Nanobody mutations against a TIGR03086 family protein

The target, a TIGR03086 family protein from an Acidimicrobiia bacterium: MDFAEMIERAAAHAEDVVKGIGPSQLDLPTPCKDWDVRALGNHLTGFLAFSAGAARRSEPEGGRDAPDFAGSDNWSEMFSEMASDLAAAWKADGALEGQTQFGEDLMDATAAASVTIEELVIHAWDLASATGQQYQADDDLTHVALQVVTGGQATENDRYGPPQHIDEDAPIFHKTLAMSGRAPDWKHLGPLTQGHD

The starting nanobody, numbered sequentially along the chain: QVKLEESGGGSVQAGGSLRLSCAASGHTILMYIVGWFRQVPGKEREGVARINPLLNKTWYADSVRDRFTISQDNAKNTVYLQMNSLKLEDTAIYYCTLADPATIKYLDEFDVWGQGTQVTVSS

Backbone model:
Amino acid sequence: MDFAEMIERAAAHAEDVVKGIGPSQLDLPTPCKDWDVRALGNHLTGFLAFSAGAARRSEPEGGRDAPDFAGSDNWSEMFSEMASDLAAAWKADGALEGQTQFGEDLMDATAAASVTIEELVIHAWDLASATGQQYQADDDLTHVALQVVTGGQATENDRYGPPQHIDEDAPIFHKTLAMSGRAPDWKHLGPLTQGHD
Amino acid sequence: QVKLEESGGGSVQAGGSLRLSCAASGHTILMYIVGWFRQVPGKEREGVARINPLLNKTWYADSVRDRFTISQDNAKNTVYLQMNSLKLEDTAIYYCTLADPATIKYLDEFDVWGQGTQVTVSS
């Protein structure tokens, strides 16, 4: 697996979703029931800096009280710059070696990279669904996200809602959403949604 | 098709150590949950240890905690079970197993099983 290339590609896909969000959509609900588009957009944007810091073994800056990125006129440009920086951080020599402090957890760098891919994939879908855009992750990105979600569900967790029922022949991306507590057919007037990082 | 090849079983005196290996071929172990089960003839199989190789997250049964260590070598597509301080009650057939998260049943359903390797602990 080339985790650095996967992060770059997942970040580029998330960037495309962010470019498709207009200011009038910031108050729309998302599949993350505690977050509207603004709140989720701010979380994901701040997460880019947080993960880049983990790749560099620097003090994590993301995942704390972030600025209102989504409320600013240049959100898309900021997201693009931070996505480029994220990709560069994980491509740097030593980024994928050893362990890193990832929030409160000391984890293998490859585990942190895997969580980064899952955050990008799942929340890009959340934002796309909330804003009327289409999104589906590539199969390799989806397999990583599924393993991360499965690992979270294996322990008592507050990251995901209960897994949702889904047909055995459903696409793997929809199975991954269901395992994360999401309904793959979610609409902003729609039913149960759960989970975020 | 994933195939599992177990090795490292054998006989050892109580207090001794053994290391079991499970080499996977066909698919990377990073996409599976890998486990070790054991069975004493006439009894049900019991889970011993498991690992999510992508996250390096492990679980152990209470009966083996602090004596057994599950680990991985992704370059060799292999999972290990280091068994230390072996006891008579550790005598069993040990099986390496895989669970595919995409097949829905949580972490308690393992789809692929090795042929098993005998571990015998004597006094």

All structures and binding outcomes here are computed predictions, not measurements.

The first mutant combines M31I and Y32N in CDR1 with L55V in CDR2, and its predicted affinity decreases sharply. In the parent, the starting nanobody, M31 lies against target M1 and H143, Y32 makes a backbone hydrogen bond with target Q147, and L55 covers target A111 and V148. The mutant cannot be placed reliably on the target, so we cannot tell which contact fails.

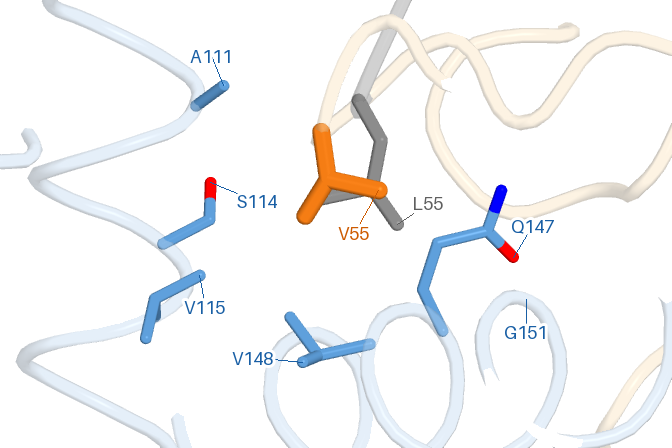
L55V near target A111, V115 and V148, with the old side chain gray, the new one orange and target residues blue. The close-ups each come from a single predicted structure, whose polar contacts are dashed; the text follows the consensus of the predictions, so the two can differ.

Y32R in CDR1, paired with Y106F in CDR3, underperforms badly in silico. R32 keeps the backbone hydrogen bond with target Q147, and neither version of residue 106 touches the target consistently. The contacts leave this loss unexplained.

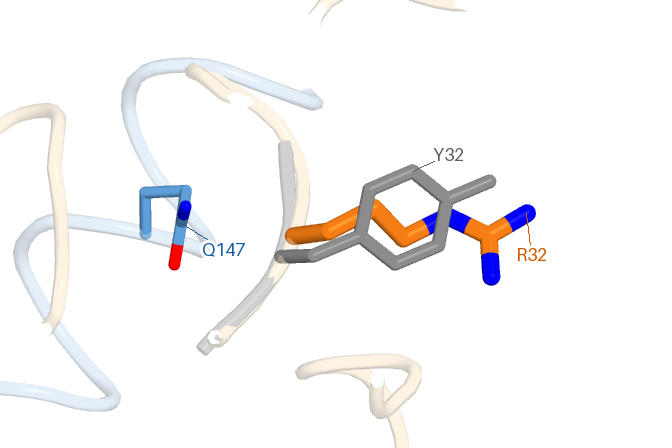
Y32R beside target Q147.

With M31N, P101H and Y106V, the nanobody ranks far lower. In the parent, M31 meets target M1 and H143, and P101 in CDR3 rests on target L146. Polar replacements may suit these largely nonpolar contacts poorly, but the mutant yields no trustworthy complex in which to check.

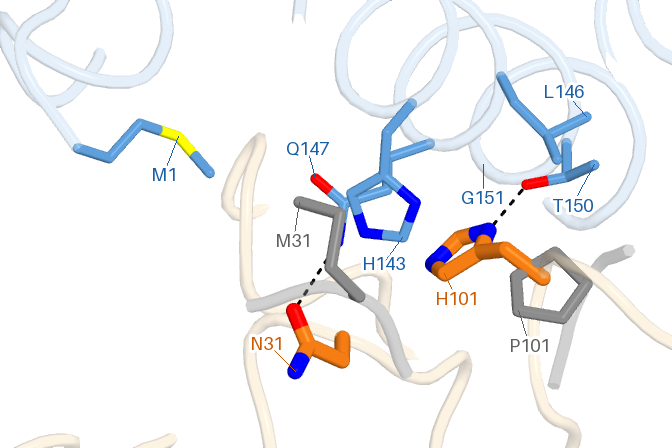
P101H and M31N with target M1, H143, L146 and Q147.

Combining L55Q with I104F in CDR3 is predicted to weaken binding greatly. I104 has no lasting target contact in the parent, whereas L55 sits on target A111 and V148, which offer a glutamine amide no side-chain hydrogen bonds. That mismatch is a plausible cause, though the binding mode is uncertain and I104F may contribute.

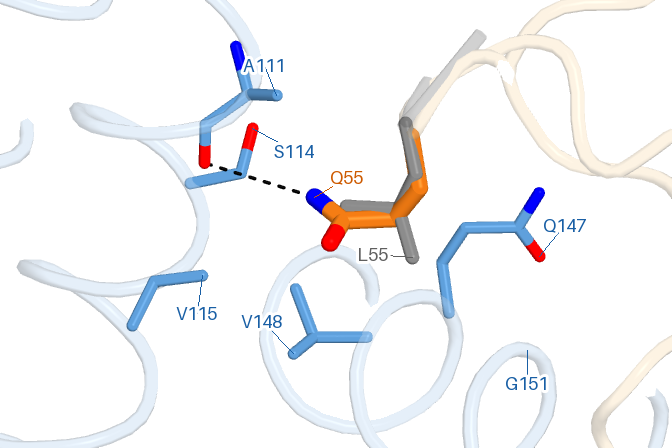
L55Q near target A111, V115 and V148.

L55M, together with T103S in CDR3, outperforms the parent in silico. Methionine keeps leucine's contacts with target A111 and V148, and residue 103 has no regular contact before or after. Nanobody N56 loses its hydrogen bond to target D108. A flexible, unbranched side chain may fit the nonpolar patch better, but the contacts show no clear gain and the mutations are not separated. This mutant becomes the parent.

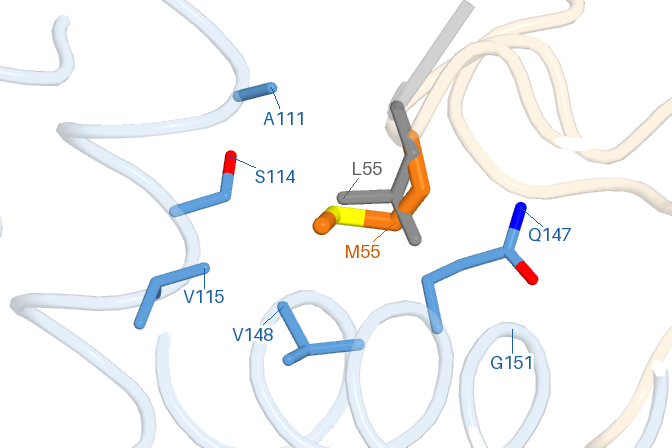
L55M near target A111, V115 and V148.

Predicted affinity decreases with the single CDR1 mutation I33Y. Isoleucine only grazes target Q147 and T150, while tyrosine hydrogen-bonds to T150. The nanobody also shifts, bringing its T28 onto target M1 and its L30 onto target F3. The larger ring may force a less favorable seating, so a new hydrogen bond is not in itself an improvement.

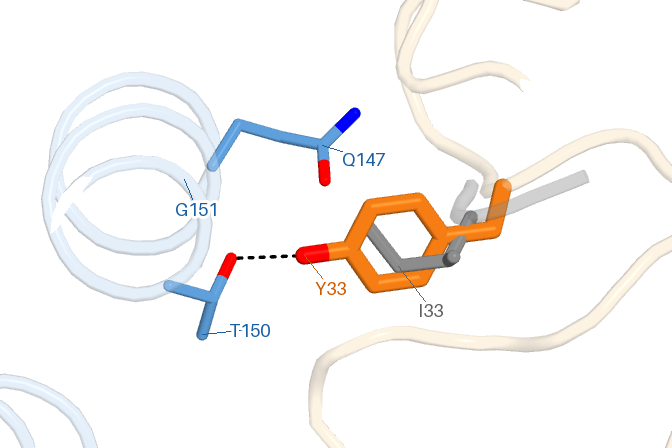
I33Y with target Q147, T150 and G151.

A mutant carrying L30G, I33L and P101V ranks far below the parent and has no dependable docking position. In the parent, L30 touches target M1 and makes a backbone hydrogen bond with Q147, I33 is peripheral, and P101 lies on target L146 and Q147. Glycine removes a side chain, and both it and the loss of proline could loosen the loops, though no mutation can be singled out.

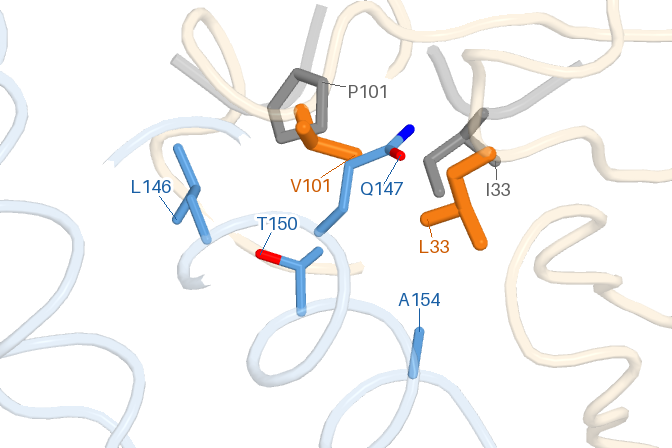
P101V and I33L with target L146, Q147, T150 and A154.

The set M31F, L54I and I104Q is predicted to strengthen binding. The F31 ring keeps methionine's contacts with target M1 and H143 and also reaches D140. In CDR2, I54 retains target F3 and Q147 but gives up S114 and V144. Q104 offers an amide where isoleucine had no steady partner, and hydrogen-bonds to the backbone of target Q164.

Elsewhere in the nanobody, N52 settles against target Q147, M55 reaches target V115, and N56 regains its bond to target D108. Nanobody A102 loses its contact with target I172 and its backbone bond with K175. The broad ring and the new polar link could both help, but the credit belongs to the set, and all three mutations pass into the new parent.

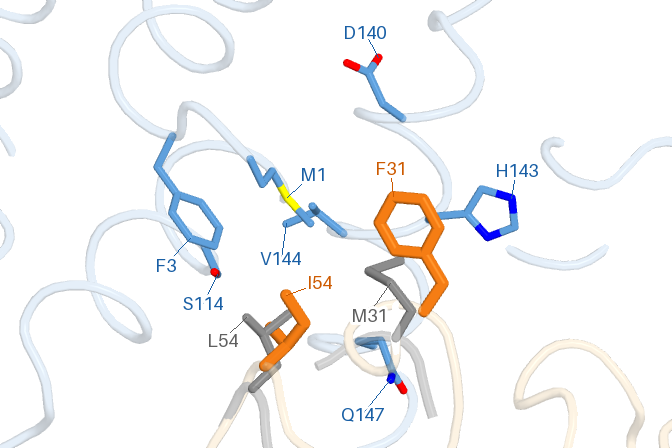
L54I and M31F with target M1, F3, D140, H143 and Q147.

A102S, alone in CDR3, increases predicted affinity. Alanine touches target L146 and K175; serine lets go of L146 but stays against K175 and hydrogen-bonds to it. A hydroxyl adds a polar partner with little extra bulk, which probably explains the gain, even though nanobody N52 loses a hydrogen bond to target Q147. S102 is carried forward.

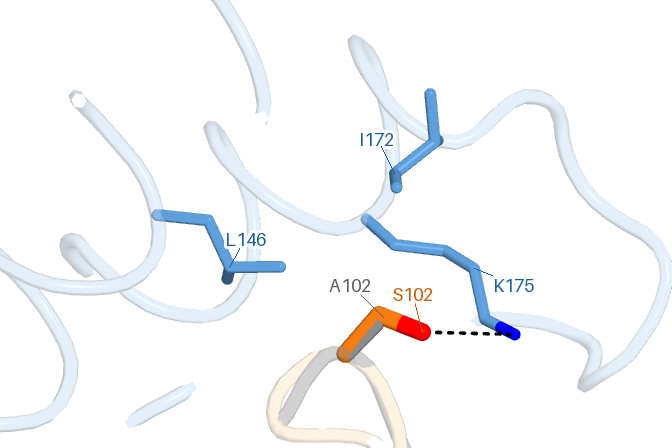
A102S with target L146, I172 and K175.

Introducing F31D, S102P and S103N lowers predicted affinity steeply, and no credible complex emerges. Aspartate replaces the ring that spans target M1, D140 and H143, and could be repelled by D140. Proline has neither a hydroxyl nor a backbone NH, so it likely forfeits the bond to target K175. The parent's S103 only brushes target M179, making that mutation harder to interpret.

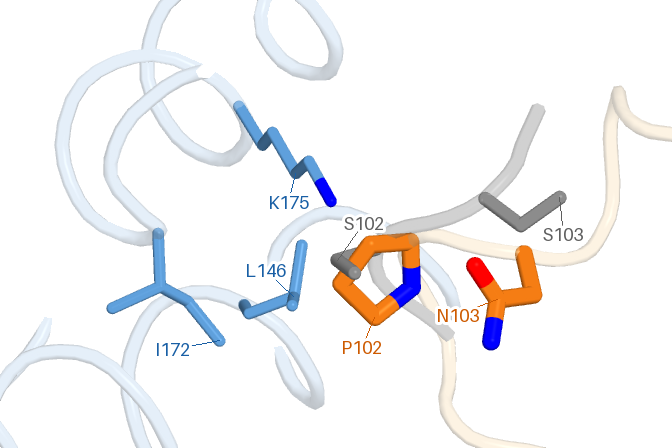
S102P and S103N with target L146, I172 and K175.

The mutant with Y32P, M55Y and Q104W falls far short of the parent in silico. P32 loses the backbone bond with target Q147, as one might expect of proline. Y55 keeps target V115 but leaves A111 and V148 for M107 and R159, hydrogen-bonding to the arginine. W104 trades target P163 and the Q164 backbone bond for I166, K175, A178 and M179.

The whole nanobody moves: its F31 leaves target M1 and H143 for A111, and its N52 releases the backbone of target Q147. The new aromatic contacts apparently do not repay the loss of the original arrangement.

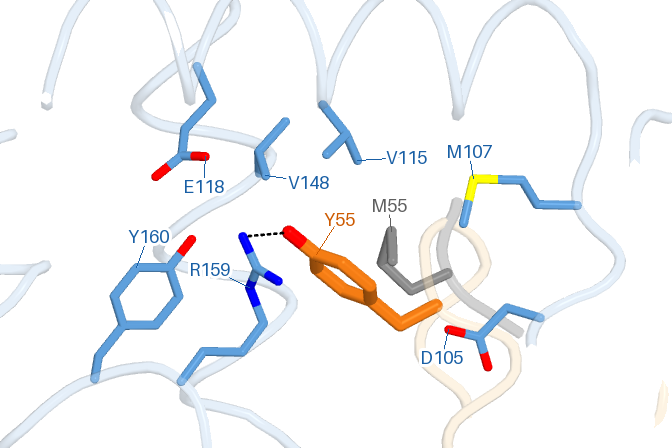
M55Y with target M107, V115, V148 and R159, the old binder laid onto the new pose.

Changing CDR1 with L30Y, F31Y and Y32N is predicted to weaken binding considerably. Residues 30 and 32 keep their backbone bonds with target Q147, and Y30 touches target F3 as well as M1. Y31 holds target M1 and H143 but loses D140, while nanobody I54 slides from target F3 to V144. These modest differences do not readily account for so large a drop.

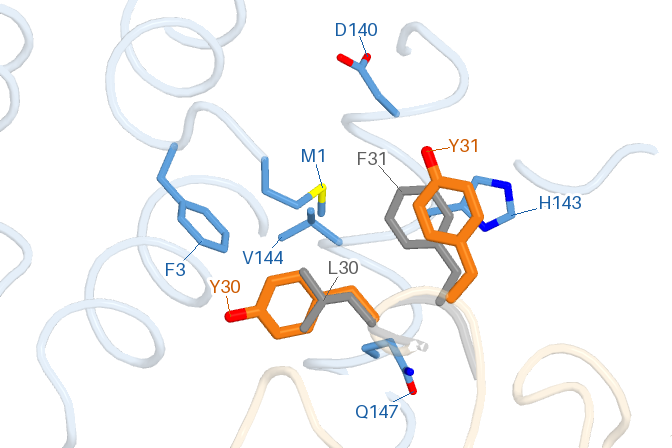
F31Y and L30Y with target M1, F3, D140, H143 and Q147.

F31D, Q104G and Y106F together rank much lower. D31 keeps only target H143, losing M1 and D140. Glycine gives up target P163 and the Q164 backbone bond, and residue 106 moves from target T150 to M179. Nanobody P101 also loses target Q147 and T150. Stripping useful side chains from both CDR1 and CDR3 is a likely explanation.

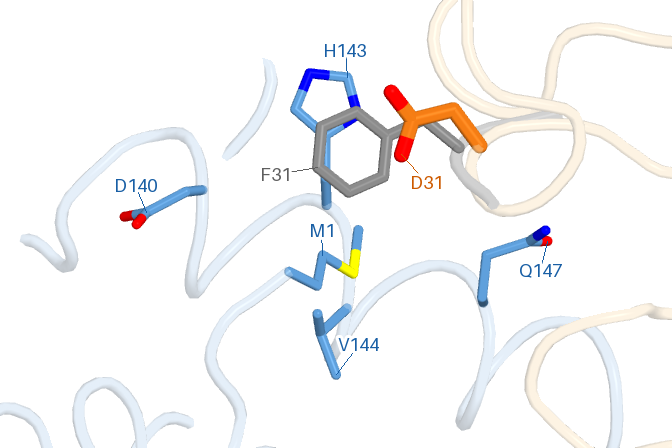
F31D with target M1, D140, H143 and Q147.

On its own, Y106F leaves predicted affinity about unchanged, and the parent is kept. The ring still touches target T150 and, without its hydroxyl, also meets A154 and M179. The hydroxyl thus seems dispensable, which suggests that the preceding mutant suffers mainly from F31D, Q104G or both.

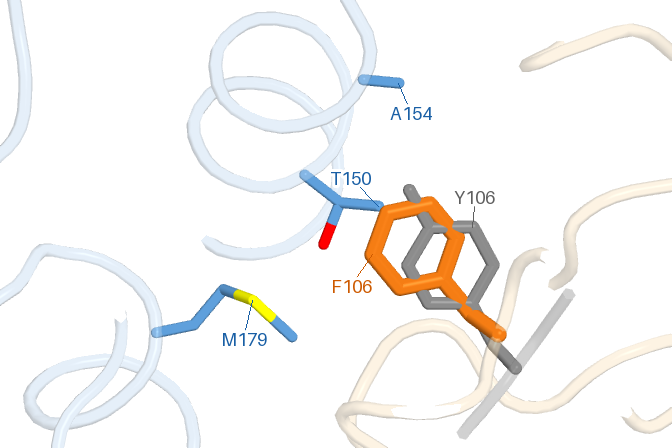
Y106F with target T150, A154 and M179.

K57L in CDR2, with P101W and S102F, underperforms by a wide margin in silico. L57 touches target G151 and T155 but lacks lysine's hydrogen bond to the G151 backbone. W101 leaves target L146, Q147 and T150 for M179, and F102 exchanges the bond with target K175 for contacts with I166 and M179. The nanobody shifts, and its Q104 loses target P163 and Q164. The large rings probably do not fit where the small residues sat.

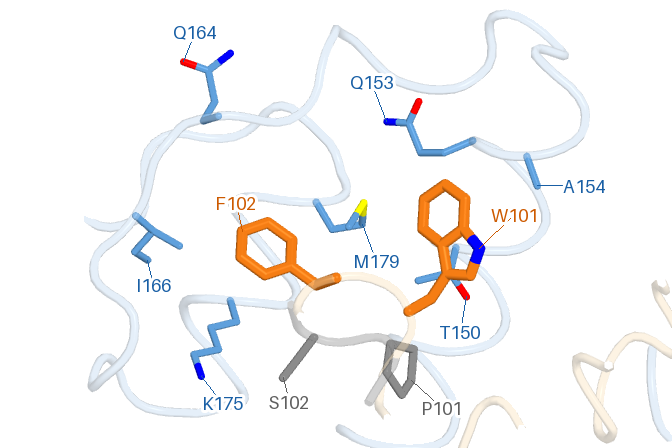
P101W and S102F with target T150, I166, K175 and M179.

The best design is therefore the A102S mutant, which carries M31F, L54I, L55M, A102S, T103S and I104Q. It ranks far higher than the starting nanobody, and its interface is predicted with confidence.

Its sequence is: QVKLEESGGGSVQAGGSLRLSCAASGHTILFYIVGWFRQVPGKEREGVARINPIMNKTWYADSVRDRFTISQDNAKNTVYLQMNSLKLEDTAIYYCTLADPSSQKYLDEFDVWGQGTQVTVSS

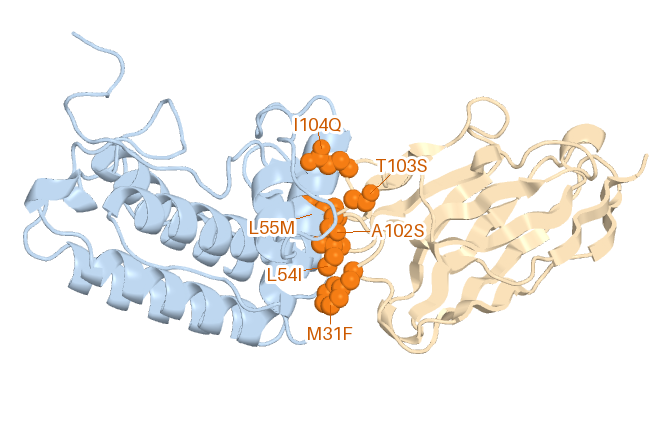
The whole final complex, with the target pale blue, the binder pale orange and side chains that differ from the start as orange spheres.

The predictions favor a binder centered on target Q147, which hydrogen-bonds with the backbones of nanobody L30 and Y32 and with N52, and is flanked by I54 and P101. Around this center, the favored nanobody side chains are nonpolar: phenylalanine at 31 over target M1, D140 and H143, an aliphatic residue at 54 against target F3, methionine at 55 over target A111, V115 and V148, and compact proline at 101 on target L146 and T150.

Polar links complete the modelled interface, joining nanobody N56 to target D108, K57 to the target G151 backbone, S102 to target K175, and Q104 to the target Q164 backbone. Of these, only the serine is supported by a single mutation. Nanobody position 106 accepts either tyrosine or phenylalanine.

The predictions disfavor tyrosine at nanobody position 33. Less certainly, since these changes come in combinations, they also argue against small polar or acidic residues at 31, replacing Y32, glutamine at 55, and bulky rings at 55, 101, 102 or 104. Added bulk that shifts the nanobody fares worse in these models, even when it creates new contacts.